An aspartate on one of the target's helices sat at the centre of this site, contacted by all three binding loops of the starting nanobody. The target was a core-binding (CB) domain-containing protein from Hyphomicrobiales, possibly a single domain of it.

Target sequence: MKLIDVIDAYLSLQLSLGMRFESAHRLLRQFARAMGDVRMDEIRPQNVAEFLRGAGPLSATWALKHSVLSGLYRFAIAIQLVNGR

Starting nanobody (VHH): QVQLVESGGGVVQTGDSLMLSCTVSGHTLSTLNSGWFRQTPRKQREFVAAIFRVANLPIYGNSVKGRFTVSRDNAKNMVYLRMNSLKPEDTAVYFCAVRGPSASTAADPESWDYWGQGTQVTVSS

This is the structural model for those sequences.
Amino acid sequence: MKLIDVIDAYLSLQLSLGMRFESAHRLLRQFARAMGDVRMDEIRPQNVAEFLRGAGPLSATWALKHSVLSGLYRFAIAIQLVNGR
Amino acid sequence: QVQLVESGGGVVQTGDSLMLSCTVSGHTLSTLNSGWFRQTPRKQREFVAAIFRVANLPIYGNSVKGRFTVSRDNAKNMVYLRMNSLKPEDTAVYFCAVRGPSASTAADPESWDYWGQGTQVTVSS
């Protein structure tokens, strides 16, 4: 599964449920840009750690980024199970 | 050239069901996200439903959730919208649309690359 496909579906699903998370939206776009045109399984833990570390105070920015990415990855696992592995 | 042709519109009664079809030609449907919008004369296009290529994930607008079902048949290159429990408020021109994946939301009409010409659905009291 391509990262951009998963993000597209995830953001659209959140909006359809009445959720408006502008900061999450912005962070996921930044993540897509940082990772590029890749599959989800091509993203290594060090790539994620580098994104989480980014600019700004670790405690504030890191926690928000971690929470948003955790939600994305839980979603990706759920749709991968539906998509038959 | 990519073309989308809707069919199945018409005049029905409140409470009826109707199924819209969209035939996609000039592109492979399985590589696209597909969706339905509707428009009345006094309003902007309203998002109705989408079906994503990832996991065939369906997504619905709040006004139709629980009543409408979006689906597709990739072998026939067709997208469907089954509309149940129709109300007069569902009266509109219904448009089929397709797009590639993007970081924009499906609810934004400007994120959609190709559109059909529309089919009229009229729900009488």
């Amino acid at each position: 599964m391509k990262l951009i496909d998963v993000i597209d579906a995830y953001l659209s699903l959140q909006l359809s449920l009445g959720m408006r998370f502008e900061s999450a939206h912005r962070l996921l776009r930044q993540f897509a840009r940082a990772m590029g045109d890749v599959r989800m399984d091509e993203i290594r833990p060090q790539n994620v750690a580098e994104f989480l570390r980014g600019a700004g105070p670790l405690s504030a920015t890191w926690a928000l980024k971690h929470s948003v990415l955790s939600g994305l990855y839980r979603f990706a696992i759920a749709i991968q199970l539906v998509n038959g592995r | 050239q990519v073309q989308l042709v809707e069919s199945g519109g018409g005049v029905v009664q409140t409470g009826d069901s109707l199924m819209l079809s969209c035939t996609v030609s000039g592109h492979t449907l399985s590589t696209l996200n597909s969706g339905w919008f509707r428009q009345t004369p006094r309003k902007q296009r309203e998002f109705v439903a989408a079906i994503f290529r990832v996991a065939n994930l369906p997504i619905y607008g709040n006004s139709v959730k629980g009543r409408f079902t979006v689906s597709r048949d990739n072998a026939k290159n067709m997208v469907y919208l089954r509309m149940n429990s129709l109300k007069p408020e569902d009266t509109a021109v219904y448009f089929c649309a397709v797009r590639g994946p993007s970081a924009s939301t499906a609810a934004d009409p400007e994120s959609w690359d190709y559109w059909g010409q529309g089919t009229q659905v009229t729900v009488s009291s």

Numbering runs sequentially along each chain, not by an antibody scheme. The aspartate, target D8, formed a salt bridge with binder R99 and hydrogen bonds with binder N33 and S102, while binder F52 lay against it. All structures and binding outcomes here were predicted by computer, not measured. A script chose the substitutions, applying each set to the best design so far, called the template.

## Design 1

F52M/A55S: probably a worse binder than the start. In CDR2, F52 had covered target D8, A9 and S12, and A55 had touched target I79. The variant had no reliable pose. Losing the flat ring or placing a hydroxyl beside a nonpolar residue could each have hurt.

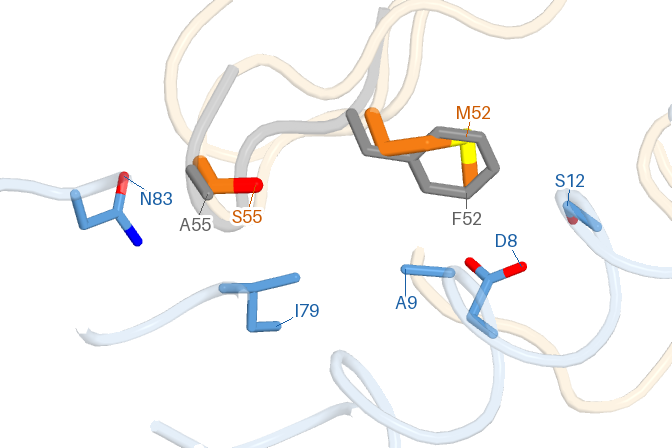
F52M/A55S beside target D8, A9, S12 and I79, with old side chains gray, new ones orange and target residues blue. Throughout, dashed lines are the polar contacts of just the one model drawn; the description keeps to bonds found in a majority of the models.

## Design 2

Versus the template, V54I/A103L was probably the stronger binder, and it became the new template. In CDR2, I54 kept target D5 and exchanged M1 and I79 for V6 and A9. In CDR3, L103 retained the backbone hydrogen bond to target R29 and also reached I4, A32 and R33. Either larger side chain may have buried more nonpolar surface.

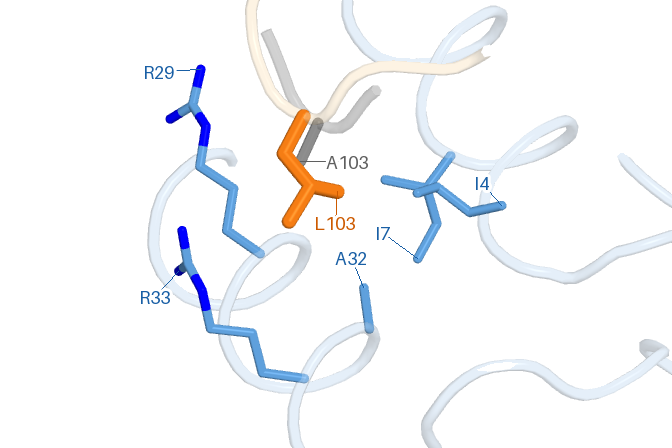
A103L among target I4, I7, R29, A32 and R33.

## Design 3

F52N/S102H was notable because it sharply impaired predicted binding, leaving no dependable pose. Asparagine could hardly match the ring's coverage of target D8, A9 and S12, and histidine may have crowded the backbone hydrogen bond to D8.

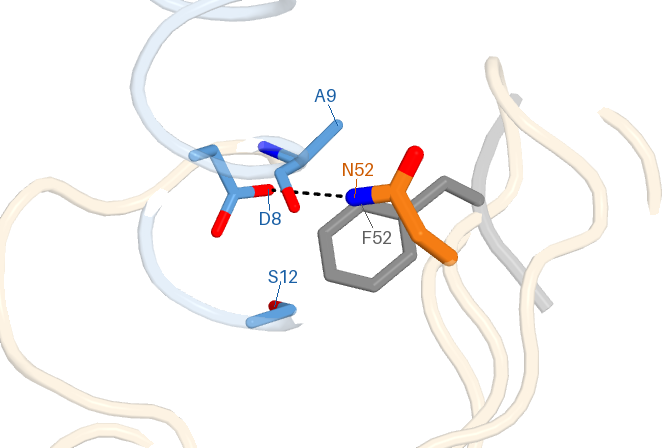
F52N beside target D8, A9 and S12.

## Design 4

The I54V/G100A/L103A variant's predicted affinity was maintained, and the template stayed. V54 returned to target M1, D5 and I79, A103 kept only its packing against target R29, and position 100 still just grazed target D8. The contacts did not explain why undoing design 2 cost so little alongside G100A.

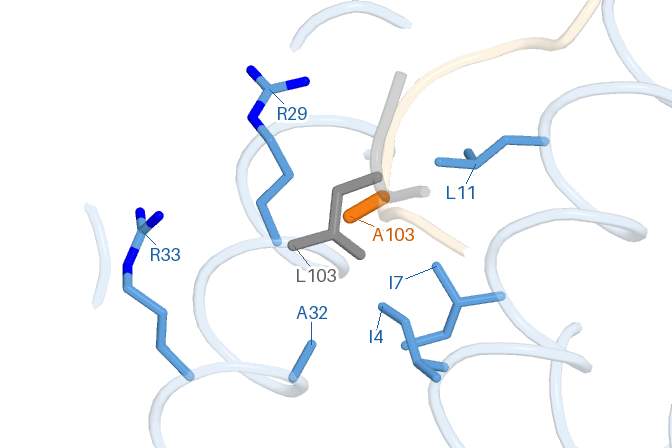
L103A among target I4, R29, A32 and R33.

## Design 5

R99K/L103F/A106S looked like a step backward in the prediction. Within CDR3, K99 kept the salt bridge to target D8, and S106 hydrogen-bonded to target S12, previously held by a backbone bond. F103 gained target I7 but lost R33 and the backbone bond to R29. An ill-fitting ring was thus a plausible cause, even though binder I54 and A55 picked up target I79.

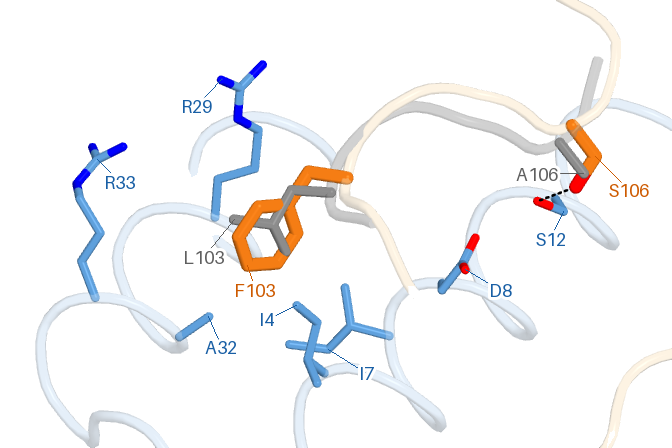
L103F/A106S near target I4, I7, S12, R29 and R33.

## Design 6

L57W/S102Q: probably a poorer binder. In CDR2, W57 kept target F75 and, like binder I54, gained target I79. Q102 preserved the backbone bond to target D8, but binder L103 lost target R33. Extra bulk at either substituted position may have shifted the loops.

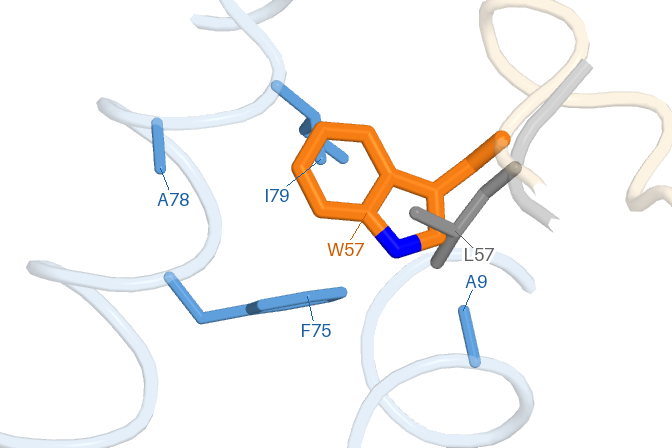
L57W beside target A9, F75, A78 and I79.

## Design 7

Against the template, L57F/R99K/D108I was predicted to bind more strongly, and all three substitutions were carried forward. Where leucine had met only target F75, F57 spanned L13, F75 and I79, a hydrophobic patch suited to an aromatic ring. K99 retained the salt bridge to target D8, and CDR3 position 108 made no lasting contact before or after. F57 was the likeliest contributor, though it was never tested alone.

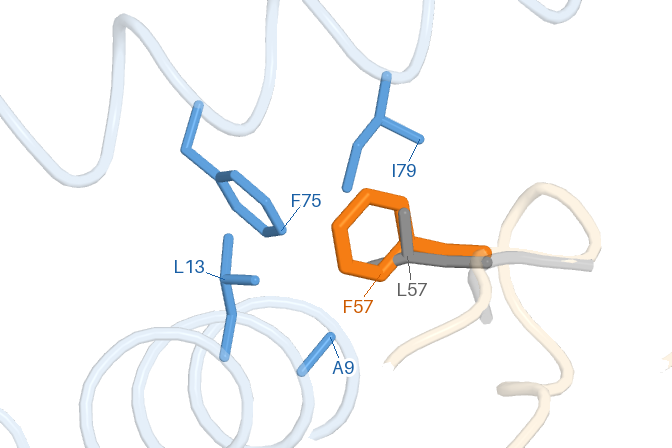
L57F beside target A9, L13, F75 and I79.

## Design 8

P101T/L103I deserved a look because it greatly weakened modelled binding, and no trustworthy pose emerged. In CDR3, P101 had rested on target I4 and D5, and L103 on target R29, A32 and R33. Removing proline may have loosened the loop, while isoleucine's branch near the backbone may have fitted poorly.

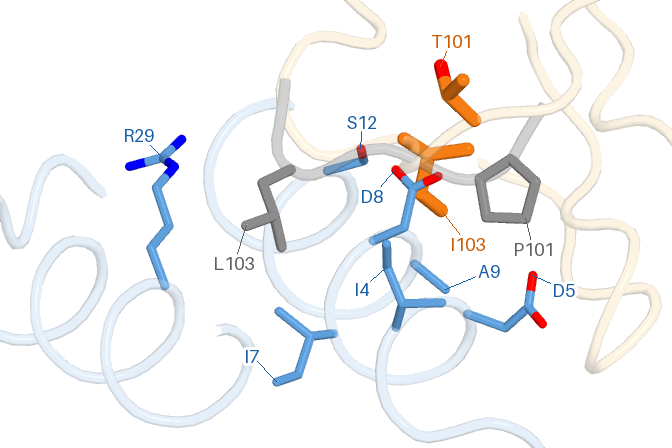
P101T/L103I laid onto the earlier design's pose, near target I4, D5, I7 and R29.

## Design 9

The S102G/T105S variant's computed affinity decreased. G102 kept the backbone bond to target D8 and S105 still touched target L15, so the contacts offered no clear cause. Glycine's flexibility or the loss of threonine's methyl group might have been responsible.

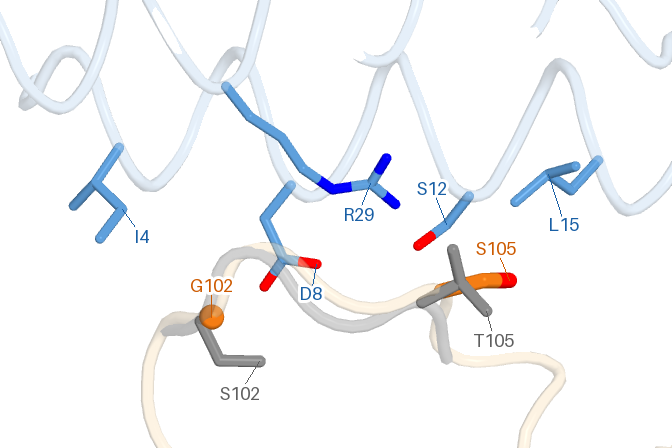
S102G/T105S near target D8, S12 and L15.

## Design 10

I59L/L103I looked like a setback for predicted binding. In CDR2, L59 added target S16 to S12 and L13. I103 held target R29 but lay against I4 and I7 instead of A32 and R33. Next door, binder P101 lost target I4 and D5, and binder S102 lost its bond to target D8, suggesting that this stretch of CDR3 had been displaced.

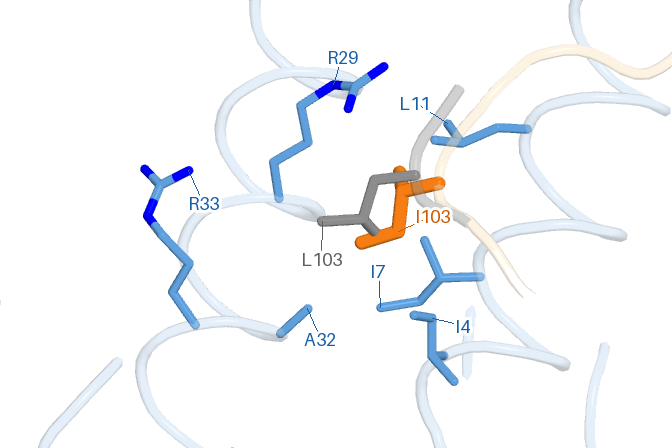
L103I among target I4, I7, R29, A32 and R33.

## Design 11

F52H/K99Y/L103M: probably a far worse binder, with no credible pose. Tyrosine removed the positive charge paired with target D8, histidine put a more polar ring over target A9, and methionine brought a more flexible chain to target R29 and A32. Their effects could not be separated.

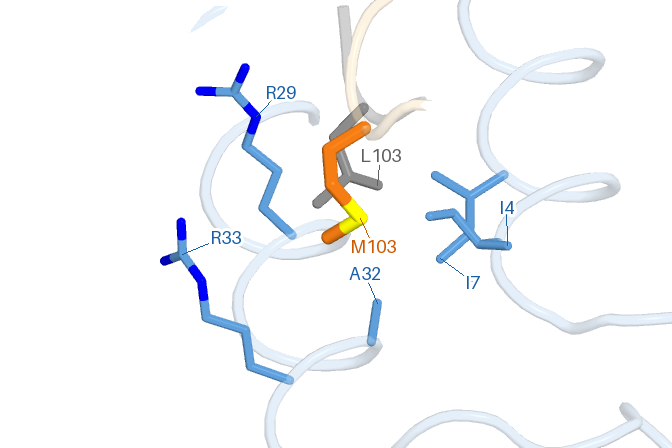
L103M among target I4, R29, A32 and R33.

## Design 12

Compared with the template, R53P/S102G was probably much the weaker binder and could not be placed reliably. In CDR2, R53 had lain against target D5 and formed a salt bridge with it. Because S102G had retained a pose in design 9, suspicion fell on proline, which removed the charge and constrained the backbone.

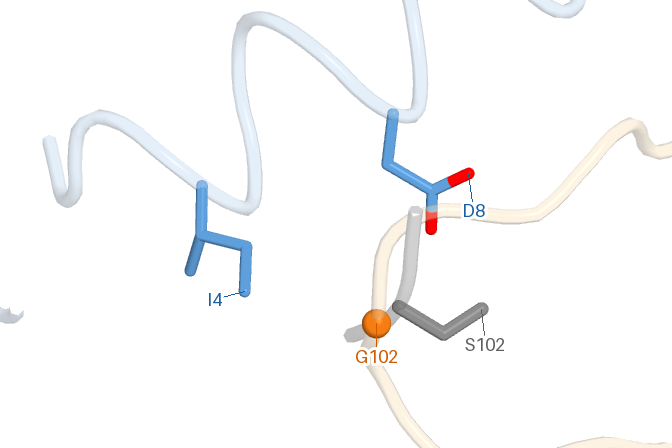
S102G beside target I4 and D8.

## Design 13

F52H/P101R/T105R merited attention because it severely impaired predicted binding. No convincing pose remained. Besides altering the ring over target D8, A9 and S12, it put long, charged arginines where compact residues had met target I4 and L15, probably a poor match for those nonpolar side chains.

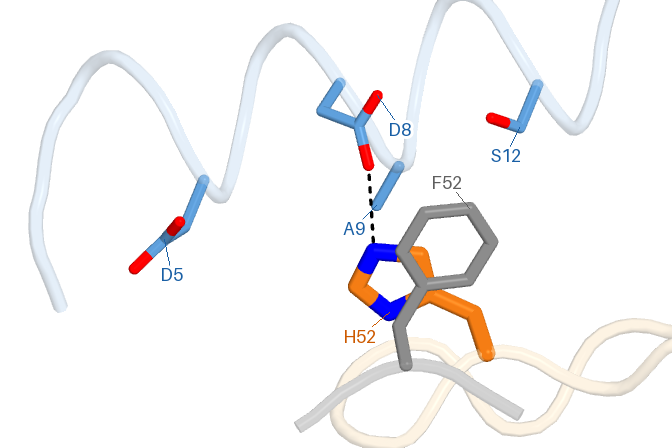
F52H beside target D5, D8, A9 and S12.

## Design 14

The I54L/S102R/S104N variant's expected affinity fell steeply, and its pose was uncertain. In the template, I54 nestled among target M1, D5, V6, A9 and I79, S102 made the backbone bond to target D8, and S104 only brushed it. A changed shape at 54 or crowding at 102 seemed the likelier causes.

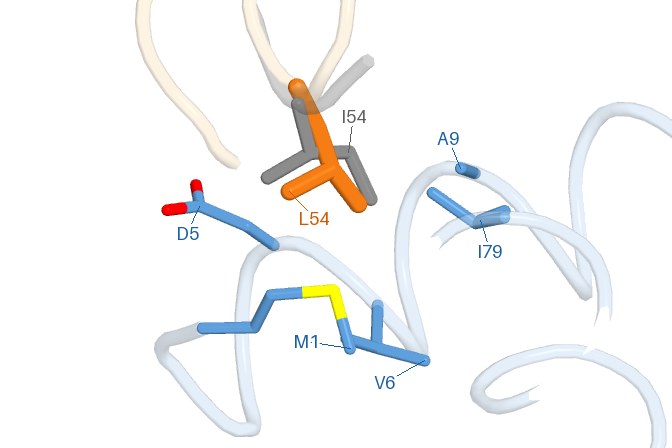
I54L among target M1, D5, V6, A9 and I79.

## Design 15

F52D/A55N/L103Q looked like a large step backward in the model, which found no settled pose. D52 would have brought a negative charge next to target D8. The two amides replaced nonpolar side chains, at 55 against target I79 and N83, and at 103 against target R29, A32 and R33. Repulsion and lost packing may both have contributed.

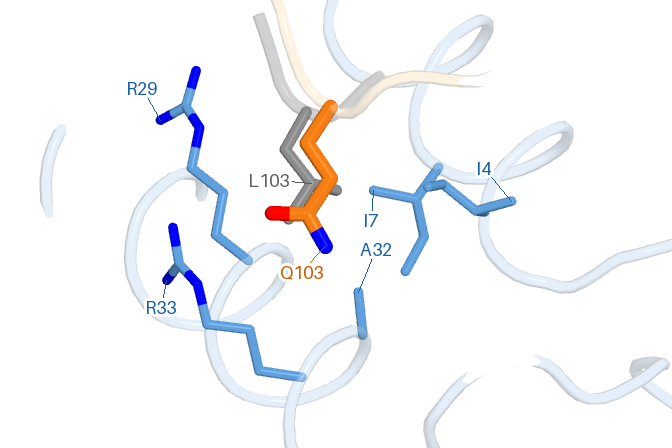
L103Q laid onto the earlier design's pose, near target I4, R29, A32 and R33.

## Design 16

T105V/A107L: probably a better binder, and the next template. Valine swapped a hydroxyl for a methyl group and added target L11 and S12 to the existing L15 contact. L107 reached target S12, L15 and S16, where alanine had made no stable contact. Together they apparently extended CDR3's hydrophobic cover along the helix, although binder P101 lost target I4.

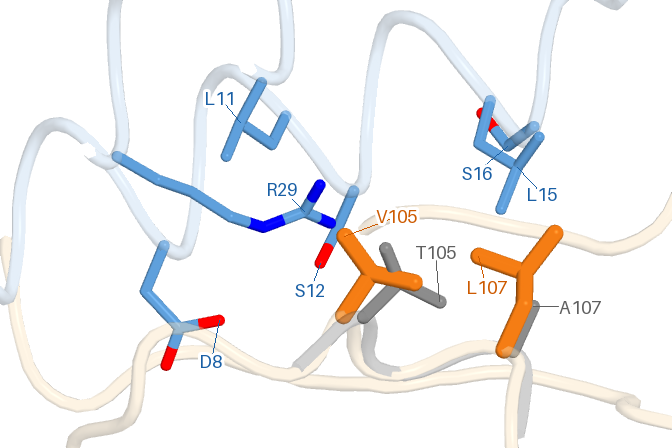
T105V/A107L beside target L11, S12, L15 and S16.

## Design 17

Versus the template, K99R/S104G was probably an equally good binder, and it was not kept. Arginine paired with target D8 as lysine had, and position 104 still only skimmed that residue. Binder A55 lost target N83 and binder V105 lost target L11, without evident cost.

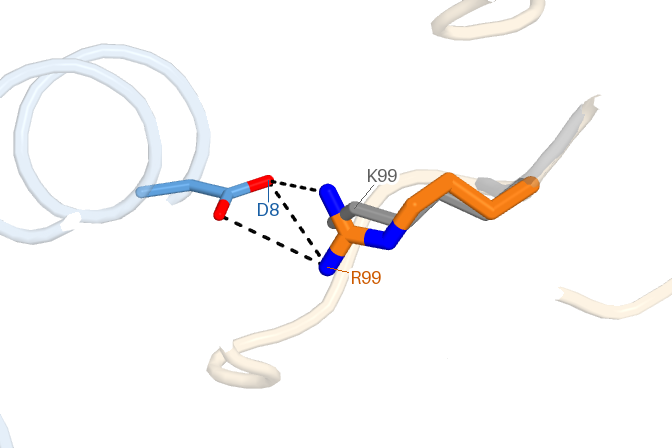
K99R beside target D8.

## Design 18

L32F/G100R/S104G was of interest because it improved predicted binding, and it was adopted. Binder position 32, in CDR1, made no steady contact with either side chain, while R100 and G104 merely grazed target D8. The contacts did not explain the gain. Added positive charge near that aspartate or a change in loop shape were possibilities.

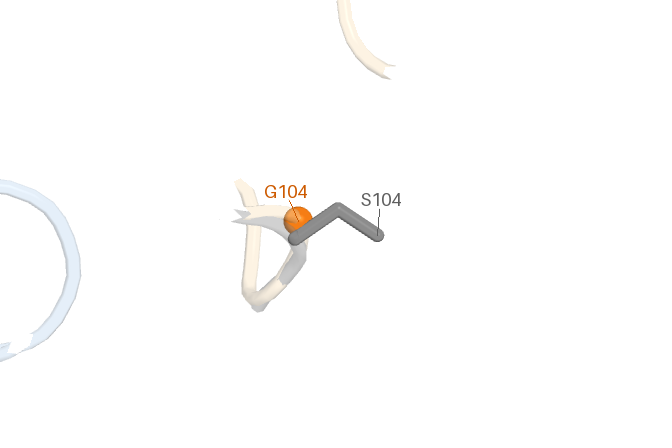
S104G, with no target residue close enough to be drawn.

## What the predictions favored

Design 18 was the best overall, with a confidently modelled interface and predicted binding far better than the start's. It carried L32F/V54I/L57F/R99K/G100R/A103L/S104G/T105V/A107L/D108I.

Final sequence: QVQLVESGGGVVQTGDSLMLSCTVSGHTLSTFNSGWFRQTPRKQREFVAAIFRIANFPIYGNSVKGRFTVSRDNAKNMVYLRMNSLKPEDTAVYFCAVKRPSLGVALIPESWDYWGQGTQVTVSS

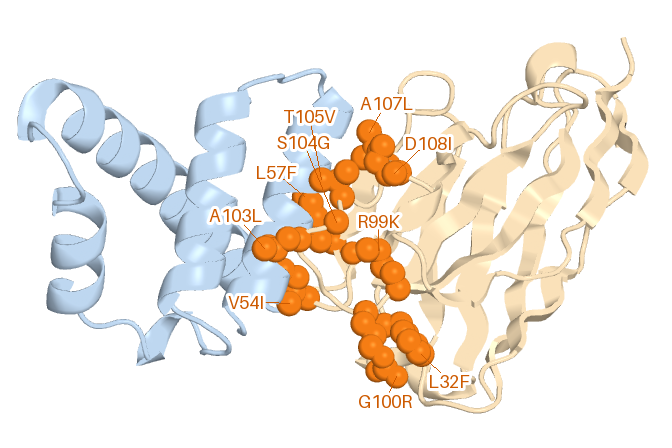
The final complex, with the target pale blue, the binder pale orange and side chains that differ from the start as orange spheres.

The predictions favored positive partners for the target's two interface aspartates: binder R53 for D5, and lysine or arginine at binder position 99 for D8. Hydrogen bonds from binder N33 and S102 to target D8, and backbone bonds from binder L103 and A106 to target R29 and S12, completed the polar core.

Around that core, they favored well-fitted nonpolar side chains on the binder: F52 over target A9, F57 on the target's L13, F75 and I79 patch, P101 by target I4, and V105 and L107 near target L15. Binder I54 and L103 belonged to the best design, although valine and alanine did about as well alongside G100A.

On the binder, the predictions argued against replacing F52, R53, P101 or S102, removing the charge at 99, or using anything tried at 103 other than leucine or alanine. Every such design fared worse, but each carried several substitutions, so these cautions were inferred from combinations.